# Design review: an antibody Fv against Campylobacter fetus CFF8240_0294

The target is UPF0102 protein CFF8240_0294 from Campylobacter fetus subsp. fetus.

Target sequence: MGLKEYLFGFKGENMAAKYLVSQGFEILEKNFHSKFGEIDIIAKKDDVLHFVEVKSTSKDYETIYRVTQNKIYKIIKTINFYMLKYDFDLNYQIDIICIEQNKVKFIQNVSF

Starting Fv, with heavy (HC) and light (LC) chains each numbered sequentially: VH: QITLKESGPTLVKPTQTLTLTCTVSGFDLAERQIHWIRQPPGKALEWLGVIAPFGLGSYNAAFMSRLTITKDNSKNQVVLTMNNMDPVDTATYYCARRESTIPSFTYWGQGTLVTVSS VL: DIQMTQSPSSLSASVGDRVTITCKASQDISNRFAWYQQKPGKAPKLLIYDATKLHTGVPDRFSGSGYGTDFTFTISSLQPEDIATYFCQQYDRGHRTFGQGTKLEIK

Backbone model:
Amino acid sequence: MGLKEYLFGFKGENMAAKYLVSQGFEILEKNFHSKFGEIDIIAKKDDVLHFVEVKSTSKDYETIYRVTQNKIYKIIKTINFYMLKYDFDLNYQIDIICIEQNKVKFIQNVSF
Amino acid sequence: QITLKESGPTLVKPTQTLTLTCTVSGFDLAERQIHWIRQPPGKALEWLGVIAPFGLGSYNAAFMSRLTITKDNSKNQVVLTMNNMDPVDTATYYCARRESTIPSFTYWGQGTLVTVSS
Amino acid sequence: DIQMTQSPSSLSASVGDRVTITCKASQDISNRFAWYQQKPGKAPKLLIYDATKLHTGVPDRFSGSGYGTDFTFTISSLQPEDIATYFCQQYDRGHRTFGQGTKLEIK
Repeated sequence: MGLKEYLFGFKGENMAAKYLVSQGFEILEKNFHSKFGEIDIIAKKDDVLHFVEVKSTSKDYETIYRVTQNKIYKIIKTINFYMLKYDFDLNYQIDIICIEQNKVKFIQNVSF
Repeated sequence: QITLKESGPTLVKPTQTLTLTCTVSGFDLAERQIHWIRQPPGKALEWLGVIAPFGLGSYNAAFMSRLTITKDNSKNQVVLTMNNMDPVDTATYYCARRESTIPSFTYWGQGTLVTVSS
Repeated sequence: DIQMTQSPSSLSASVGDRVTITCKASQDISNRFAWYQQKPGKAPKLLIYDATKLHTGVPDRFSGSGYGTDFTFTISSLQPEDIATYFCQQYDRGHRTFGQGTKLEIK
């Protein structure tokens, strides 16, 4: 992954976080890392935790999400770790935010 | 509707391993944390540890060298294993869970008294 | 670890009396604090969480106050069914810790 692609991902995550705040979300964490995996944004609204993946296109969402069961299990393990670490046992959902040419698409509660 | 029930031996000899099972109903064990707490007779409650829905455990440092919590979601069971029991470990053992938005324990099992004696 | 110290260890009061129990944390825990009731031979029952919030179904004669290190539990008018041990709990950081309890008896 080149430096320009890395910096683009960082900019997209900041745009996603600003979008979430504008929608009434509290940002709890950005770029959470654990030995089990990573989560781009962790947010809270109405006593529900939102574990948000940020993508540069909606095409990445459809391809990655439907094919990779092992990635989903790593996300769930990371979610469990986060909640133990910060003493949460709230209801949660996994969301996708797609950033395409400064356009935000928020896809809530993706099912597995 | 939501219930938790502890089961296992009531008498254990010093140095033996204690195994207790918490059987739950009325909720999906794959979605909620389960905690273990004990109460020595006439003394304060002591938090032992917690197991997350996917099986990750976290333990009180005072017990972590001899304490393991495991689970089987398909059987609705959470298991406490405590090695090297001593008479000071005599206590009523509880499993418990919290409600989603309340950080305190809202559901408790009835508890089981475990006596550690020669 | 955060130590929770309750006062008194026991008390005796008449029906209708105002009862007050206190709990002191060894460190600032903000409002991350709860009160429980435990009757003989029974599991604990949550009464108050976040220092002041009544759990669902708890009578309004029970109340809690405090912030930081000093917390107070009050029964405004003692009833016969309130015979129990009452204890506090913190959940601010680390593992949860509990007070040693206050045994409440009716004269």

All structures and binding effects here are computed rather than measured, and the predictions may be mistaken.

## 1. HC F105L

After HC F105L, the modelled interface is plausibly as stable as before. Neither phenylalanine nor leucine at this CDR-H3 position keeps a consistent contact with the target, so trading the ring for a smaller hydrophobic group probably costs the interface little. The starting design remains the current lead.

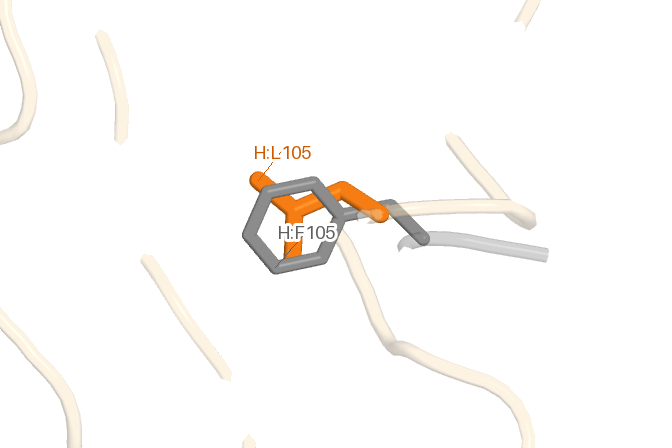
HC F105L, with the old side chain gray and the new one orange; target residues, blue in the close-ups, are too distant to appear here. Here and below, any dashes link polar atoms that lie close in one sampled model; only those that persist from model to model count as bonds in the text.

## 2. HC R98H

HC R98H is predicted to hurt binding badly. In the current lead, HC R98 in CDR-H3 forms a salt bridge with target D87, hydrogen-bonds to its backbone and lies against target D89. The mutant cannot be placed reliably on the target. Histidine is shorter and mostly uncharged at neutral pH, so it probably offers this acidic loop neither the reach nor the charge of arginine.

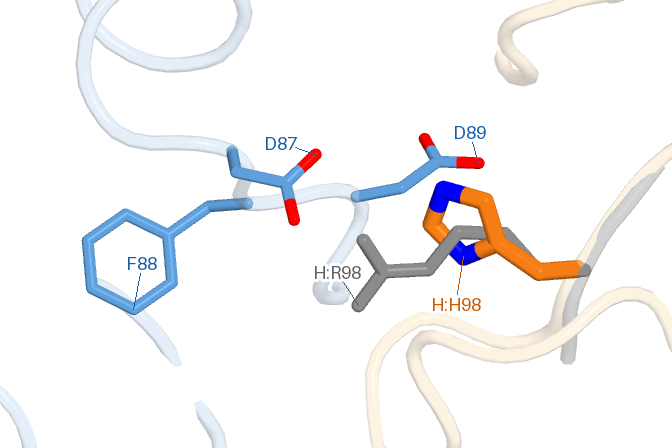
HC R98H overlaid on the current lead's pose, beside target D87, F88 and D89.

## 3. HC R98S

With HC R98S, the predicted interaction suffers heavily, and no dependable bound arrangement emerges. Serine can hydrogen-bond, but it cannot replace the salt bridge to target D87 and has little surface to lay against target D89. Taken with the histidine result, this suggests that polarity alone is not enough and that the site needs a long, positively charged side chain. HC R98 stays.

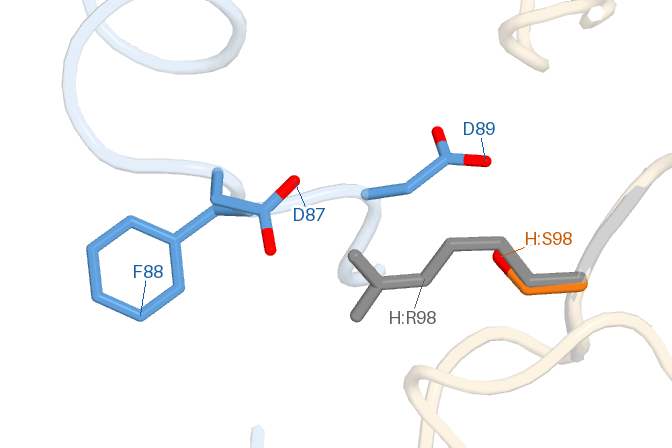
HC R98S superimposed on the current lead's pose, with target D87, F88 and D89.

## 4. HC S100D

The modelled complex bearing HC S100D is likely much looser than that of the current lead. HC S100, in CDR-H3, hydrogen-bonds to the backbone of target N91, whereas the mutant's position on the target is uncertain. Aspartate removes a hydroxyl donor and brings a negative charge near target D89. Either could contribute to the loss, and the serine is kept.

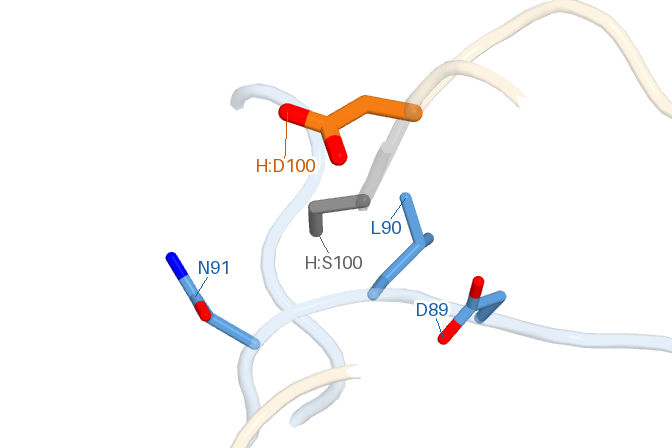
HC S100D beside target D89, L90 and N91.

## 5. HC E31R

The HC E31R mutant is predicted to bind better. The original CDR-H1 glutamate only grazes target D89, and the arginine makes similarly faint contact with target D89 and Y92, so direct contacts do not explain the gain. Electrostatics may: a negative charge near the acidic target loop becomes a positive one. This mutant becomes the current lead.

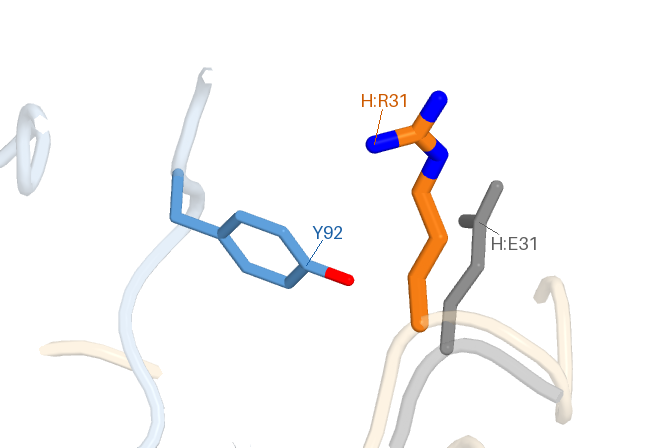
HC E31R next to target Y92.

## 6. HC F54Y

HC F54Y leaves predicted binding basically where it is. HC F54, in CDR-H2, rests against I76 on a target helix, and its backbone hydrogen-bonds to target N80. Tyrosine keeps the packing but loses that bond. The added hydroxyl finds no steady partner, and the even outcome suggests that this backbone bond is dispensable. The mutation is not carried forward.

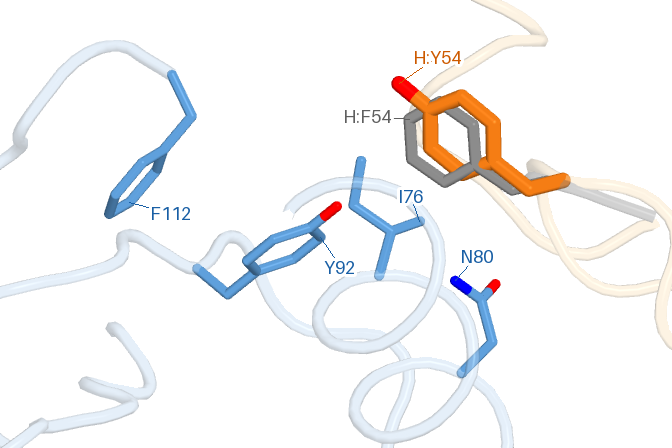
HC F54Y among target I76, N80, Y92 and F112.

## 7. HC Q33N

After HC Q33N, the interface is predicted to be far less stable. HC Q33, in CDR-H1, hydrogen-bonds to the backbone of target F88, and it both packs against target D89 and bonds to it through its own backbone. The mutant has no well-defined binding mode. Asparagine retains the amide but is one methylene shorter, which probably leaves it unable to reach the same partner. The current lead keeps its glutamine.

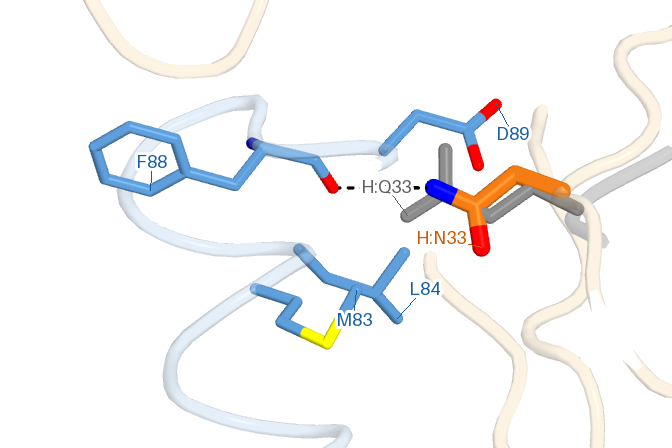
HC Q33N with target M83, L84, F88 and D89.

## 8. HC L56D

In the prediction, HC L56D hurts binding. HC L56, in CDR-H2, sits against a hydrophobic patch made of target F36, F81 and L84. Aspartate gives up those contacts and instead lies against target K77, forming a salt bridge with it. The new ion pair apparently does not repay the lost nonpolar packing, perhaps because charged groups must shed water to pair. The leucine is retained.

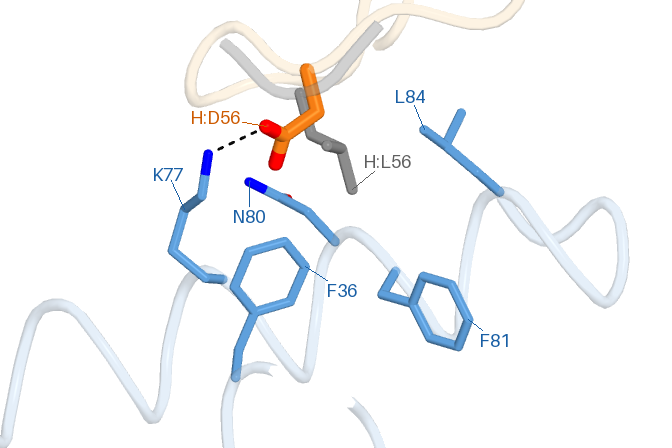
HC L56D near target F36, K77, F81 and L84.

## 9. HC R32N

With HC R32N, the computed interaction suffers greatly. HC R32, in CDR-H1, hydrogen-bonds to target N91 in the current lead, while the mutant's placement is too uncertain to assign contacts. Asparagine may be too short to make that bond, and it also removes a positive charge near target D89. This mutant cannot separate the two effects, and the current lead is unchanged.

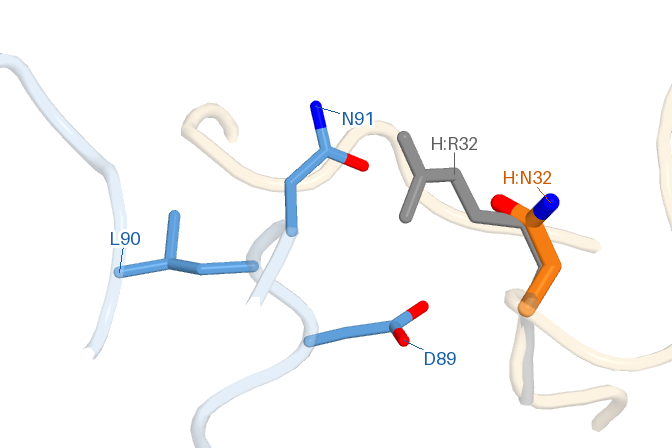
HC R32N overlaid on the current lead's pose, beside target D89, L90 and N91.

## 10. HC A52W

The complex bearing HC A52W is expected to be much looser than that of the current lead. The methyl group of HC A52, in CDR-H2, fits against N80 and L84 on the target helix. With tryptophan there, no convincing complex is found. The likely cause is crowding, since an indole in a space suited to a methyl would hold the helix away. HC A52 stays.

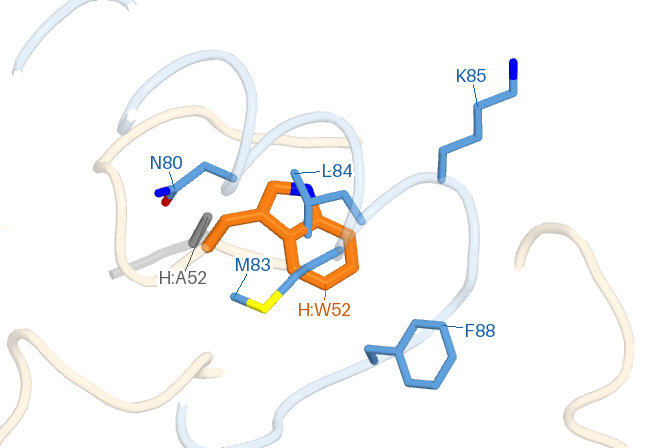
HC A52W placed on the current lead's pose, with target N80, M83, L84, K85 and F88.

## 11. HC S100F

The HC S100F mutant is predicted to bind far worse. In the current lead, HC S100 only brushes target D89 and L90, so losing its contacts hardly explains why the mutant lacks a reliable pose. A phenyl ring may be too large beside this polar loop, or it may distort CDR-H3. Aspartate and phenylalanine are both larger than serine, so limited room would fit both results. The mutation is dropped.

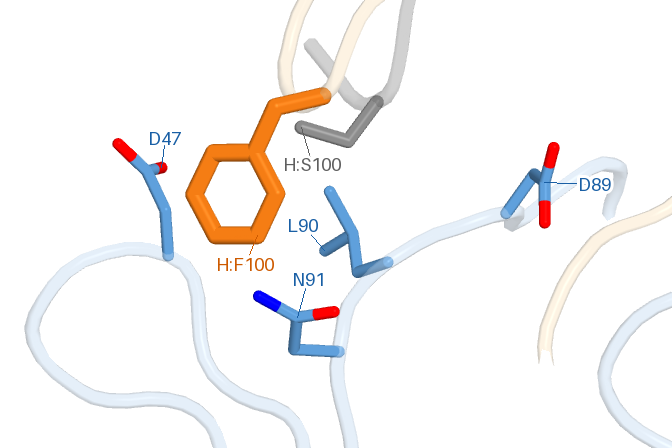
HC S100F among target D47, D89, L90 and N91.

## 12. HC L56K

HC L56K pushes predicted binding sharply downward. Leucine covers target F36, F81 and L84, while the lysine mutant settles into no clear position. Both charges tried here do worse than leucine, which points to a need for nonpolar surface. Lysine may fare worse than aspartate because target K77, a partner for the acid, would repel it. The current lead keeps HC L56.

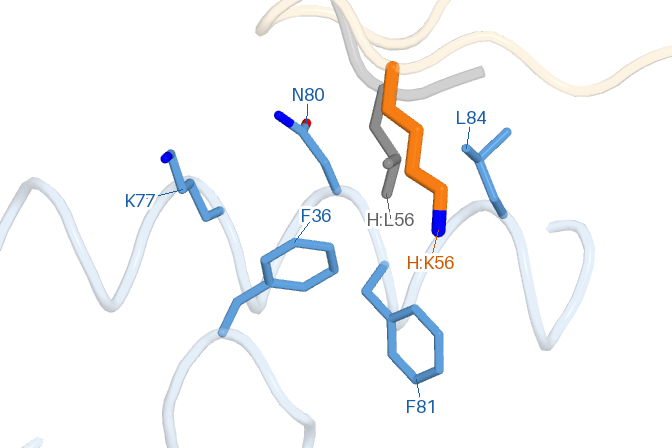
HC L56K beside target F36, K77, F81 and L84.

## 13. HC V50W

After HC V50W, the modelled interface is plausibly much less stable. HC V50, in CDR-H2, contacts target L84, and no trustworthy pose is obtained with tryptophan. Both side chains are hydrophobic, so size or shape is the likelier problem. As at HC A52, a large ring facing this part of the helix may obstruct the fit. The valine stays.

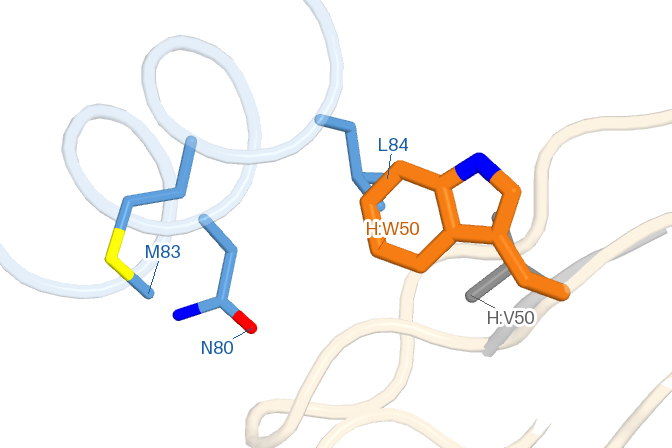
HC V50W superimposed on the current lead's pose, with target N80, M83 and L84.

## 14. HC F54M

HC F54M is computed to help binding. Methionine preserves the packing against target I76 and the backbone hydrogen bond to target N80, and it now packs against N80 as well. Its flexible, nonpolar side chain may follow the helix surface more closely than the rigid ring of phenylalanine or tyrosine. The mutation joins HC E31R in the current lead.

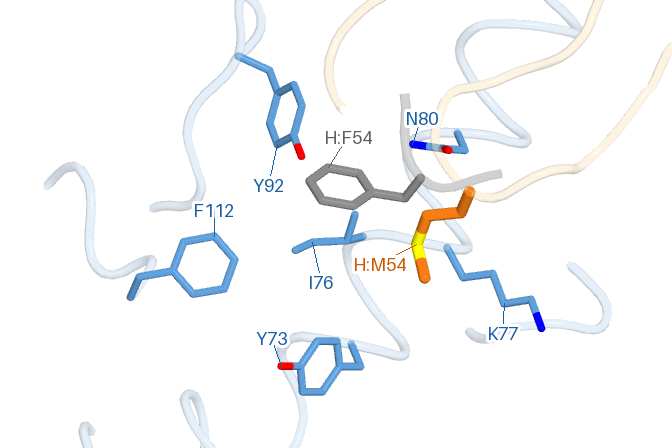
HC F54M with target Y73, I76, K77 and N80 among the surrounding residues.

## 15. HC Q33I

With HC Q33I, the predicted interaction suffers severely. In the current lead, HC Q33 lies against target L84 and D89 and retains its hydrogen bonds to D89 and the backbone of target F88. The mutant cannot be positioned with confidence. Isoleucine has no side-chain group for hydrogen bonding and branches close to the backbone. Together with HC Q33N, this suggests that both the amide and its reach matter, and the glutamine remains.

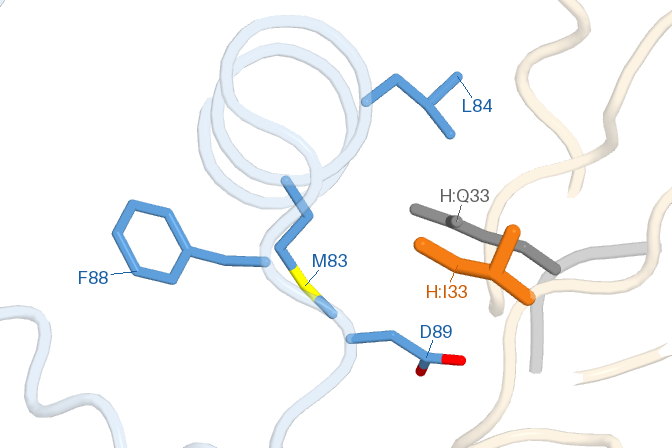
HC Q33I near target M83, L84, F88 and D89.

## 16. HC P53G

The modelled complex bearing HC P53G is likely tighter than that of the current lead. HC P53, in CDR-H2, rests against target N80, whereas glycine hydrogen-bonds to that residue through its backbone. Elsewhere, HC M54 loses its packing and backbone bond with target N80, and HC R31 gains a hydrogen bond to the backbone of target Y92. Glycine has the backbone NH that proline lacks and much more freedom to turn, which may let the loop and its neighbors settle differently. The mutation is kept.

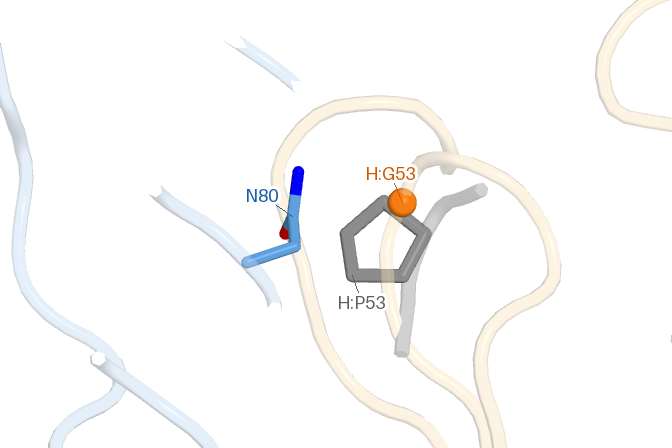
HC P53G beside target N80.

## The final design

The best design carries HC E31R, HC P53G and HC F54M, with the LC unchanged. It is predicted to bind far better than the starting Fv, although confidence in its modelled interface is only moderate.

Final sequence: VH: QITLKESGPTLVKPTQTLTLTCTVSGFDLARRQIHWIRQPPGKALEWLGVIAGMGLGSYNAAFMSRLTITKDNSKNQVVLTMNNMDPVDTATYYCARRESTIPSFTYWGQGTLVTVSS VL: DIQMTQSPSSLSASVGDRVTITCKASQDISNRFAWYQQKPGKAPKLLIYDATKLHTGVPDRFSGSGYGTDFTFTISSLQPEDIATYFCQQYDRGHRTFGQGTKLEIK

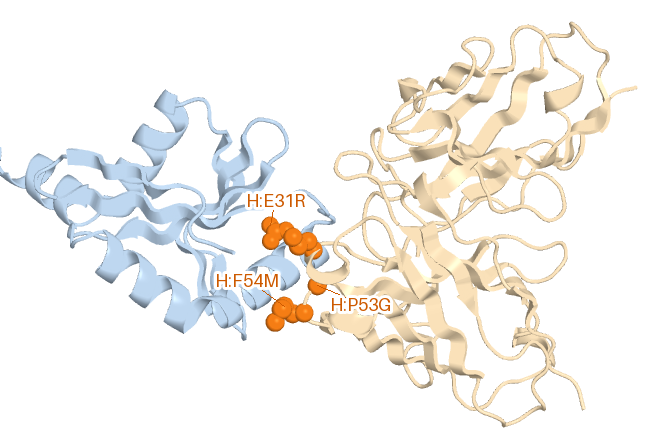
The whole final complex, with the target pale blue, the binder pale orange and the side chains that differ from the start as orange spheres.

## What this target wants from a binder

Along the target stretch from D87 to Y92, the predictions favor positive charge and long hydrogen-bonding side chains. In the final model, HC R98 and LC R96 form salt bridges with target D87, while HC R32 pairs with target D89 and bonds to target N91. HC R31 reaches target Y92, and HC Q33 bonds to target F88 and D89. HC T101 adds packing against target D47, though neither it nor LC R96 is tested by mutation.

Along the target helix, the predictions favor a close, largely nonpolar fit from CDR-H2. HC M54 lies against target Y73, I76 and K77, and HC L56 covers target F36, N80 and F81. Small residues suit the approach to target N80, with alanine at HC position 52 and glycine at HC position 53.

The predictions argue against replacing HC R32 or HC R98 with shorter, neutral residues, shortening HC Q33 or removing its amide, and putting either charge at HC L56. They also disfavor tryptophan at HC V50 or HC A52, and acidic or bulky residues at HC S100, where even a lightly contacting serine appears hard to replace.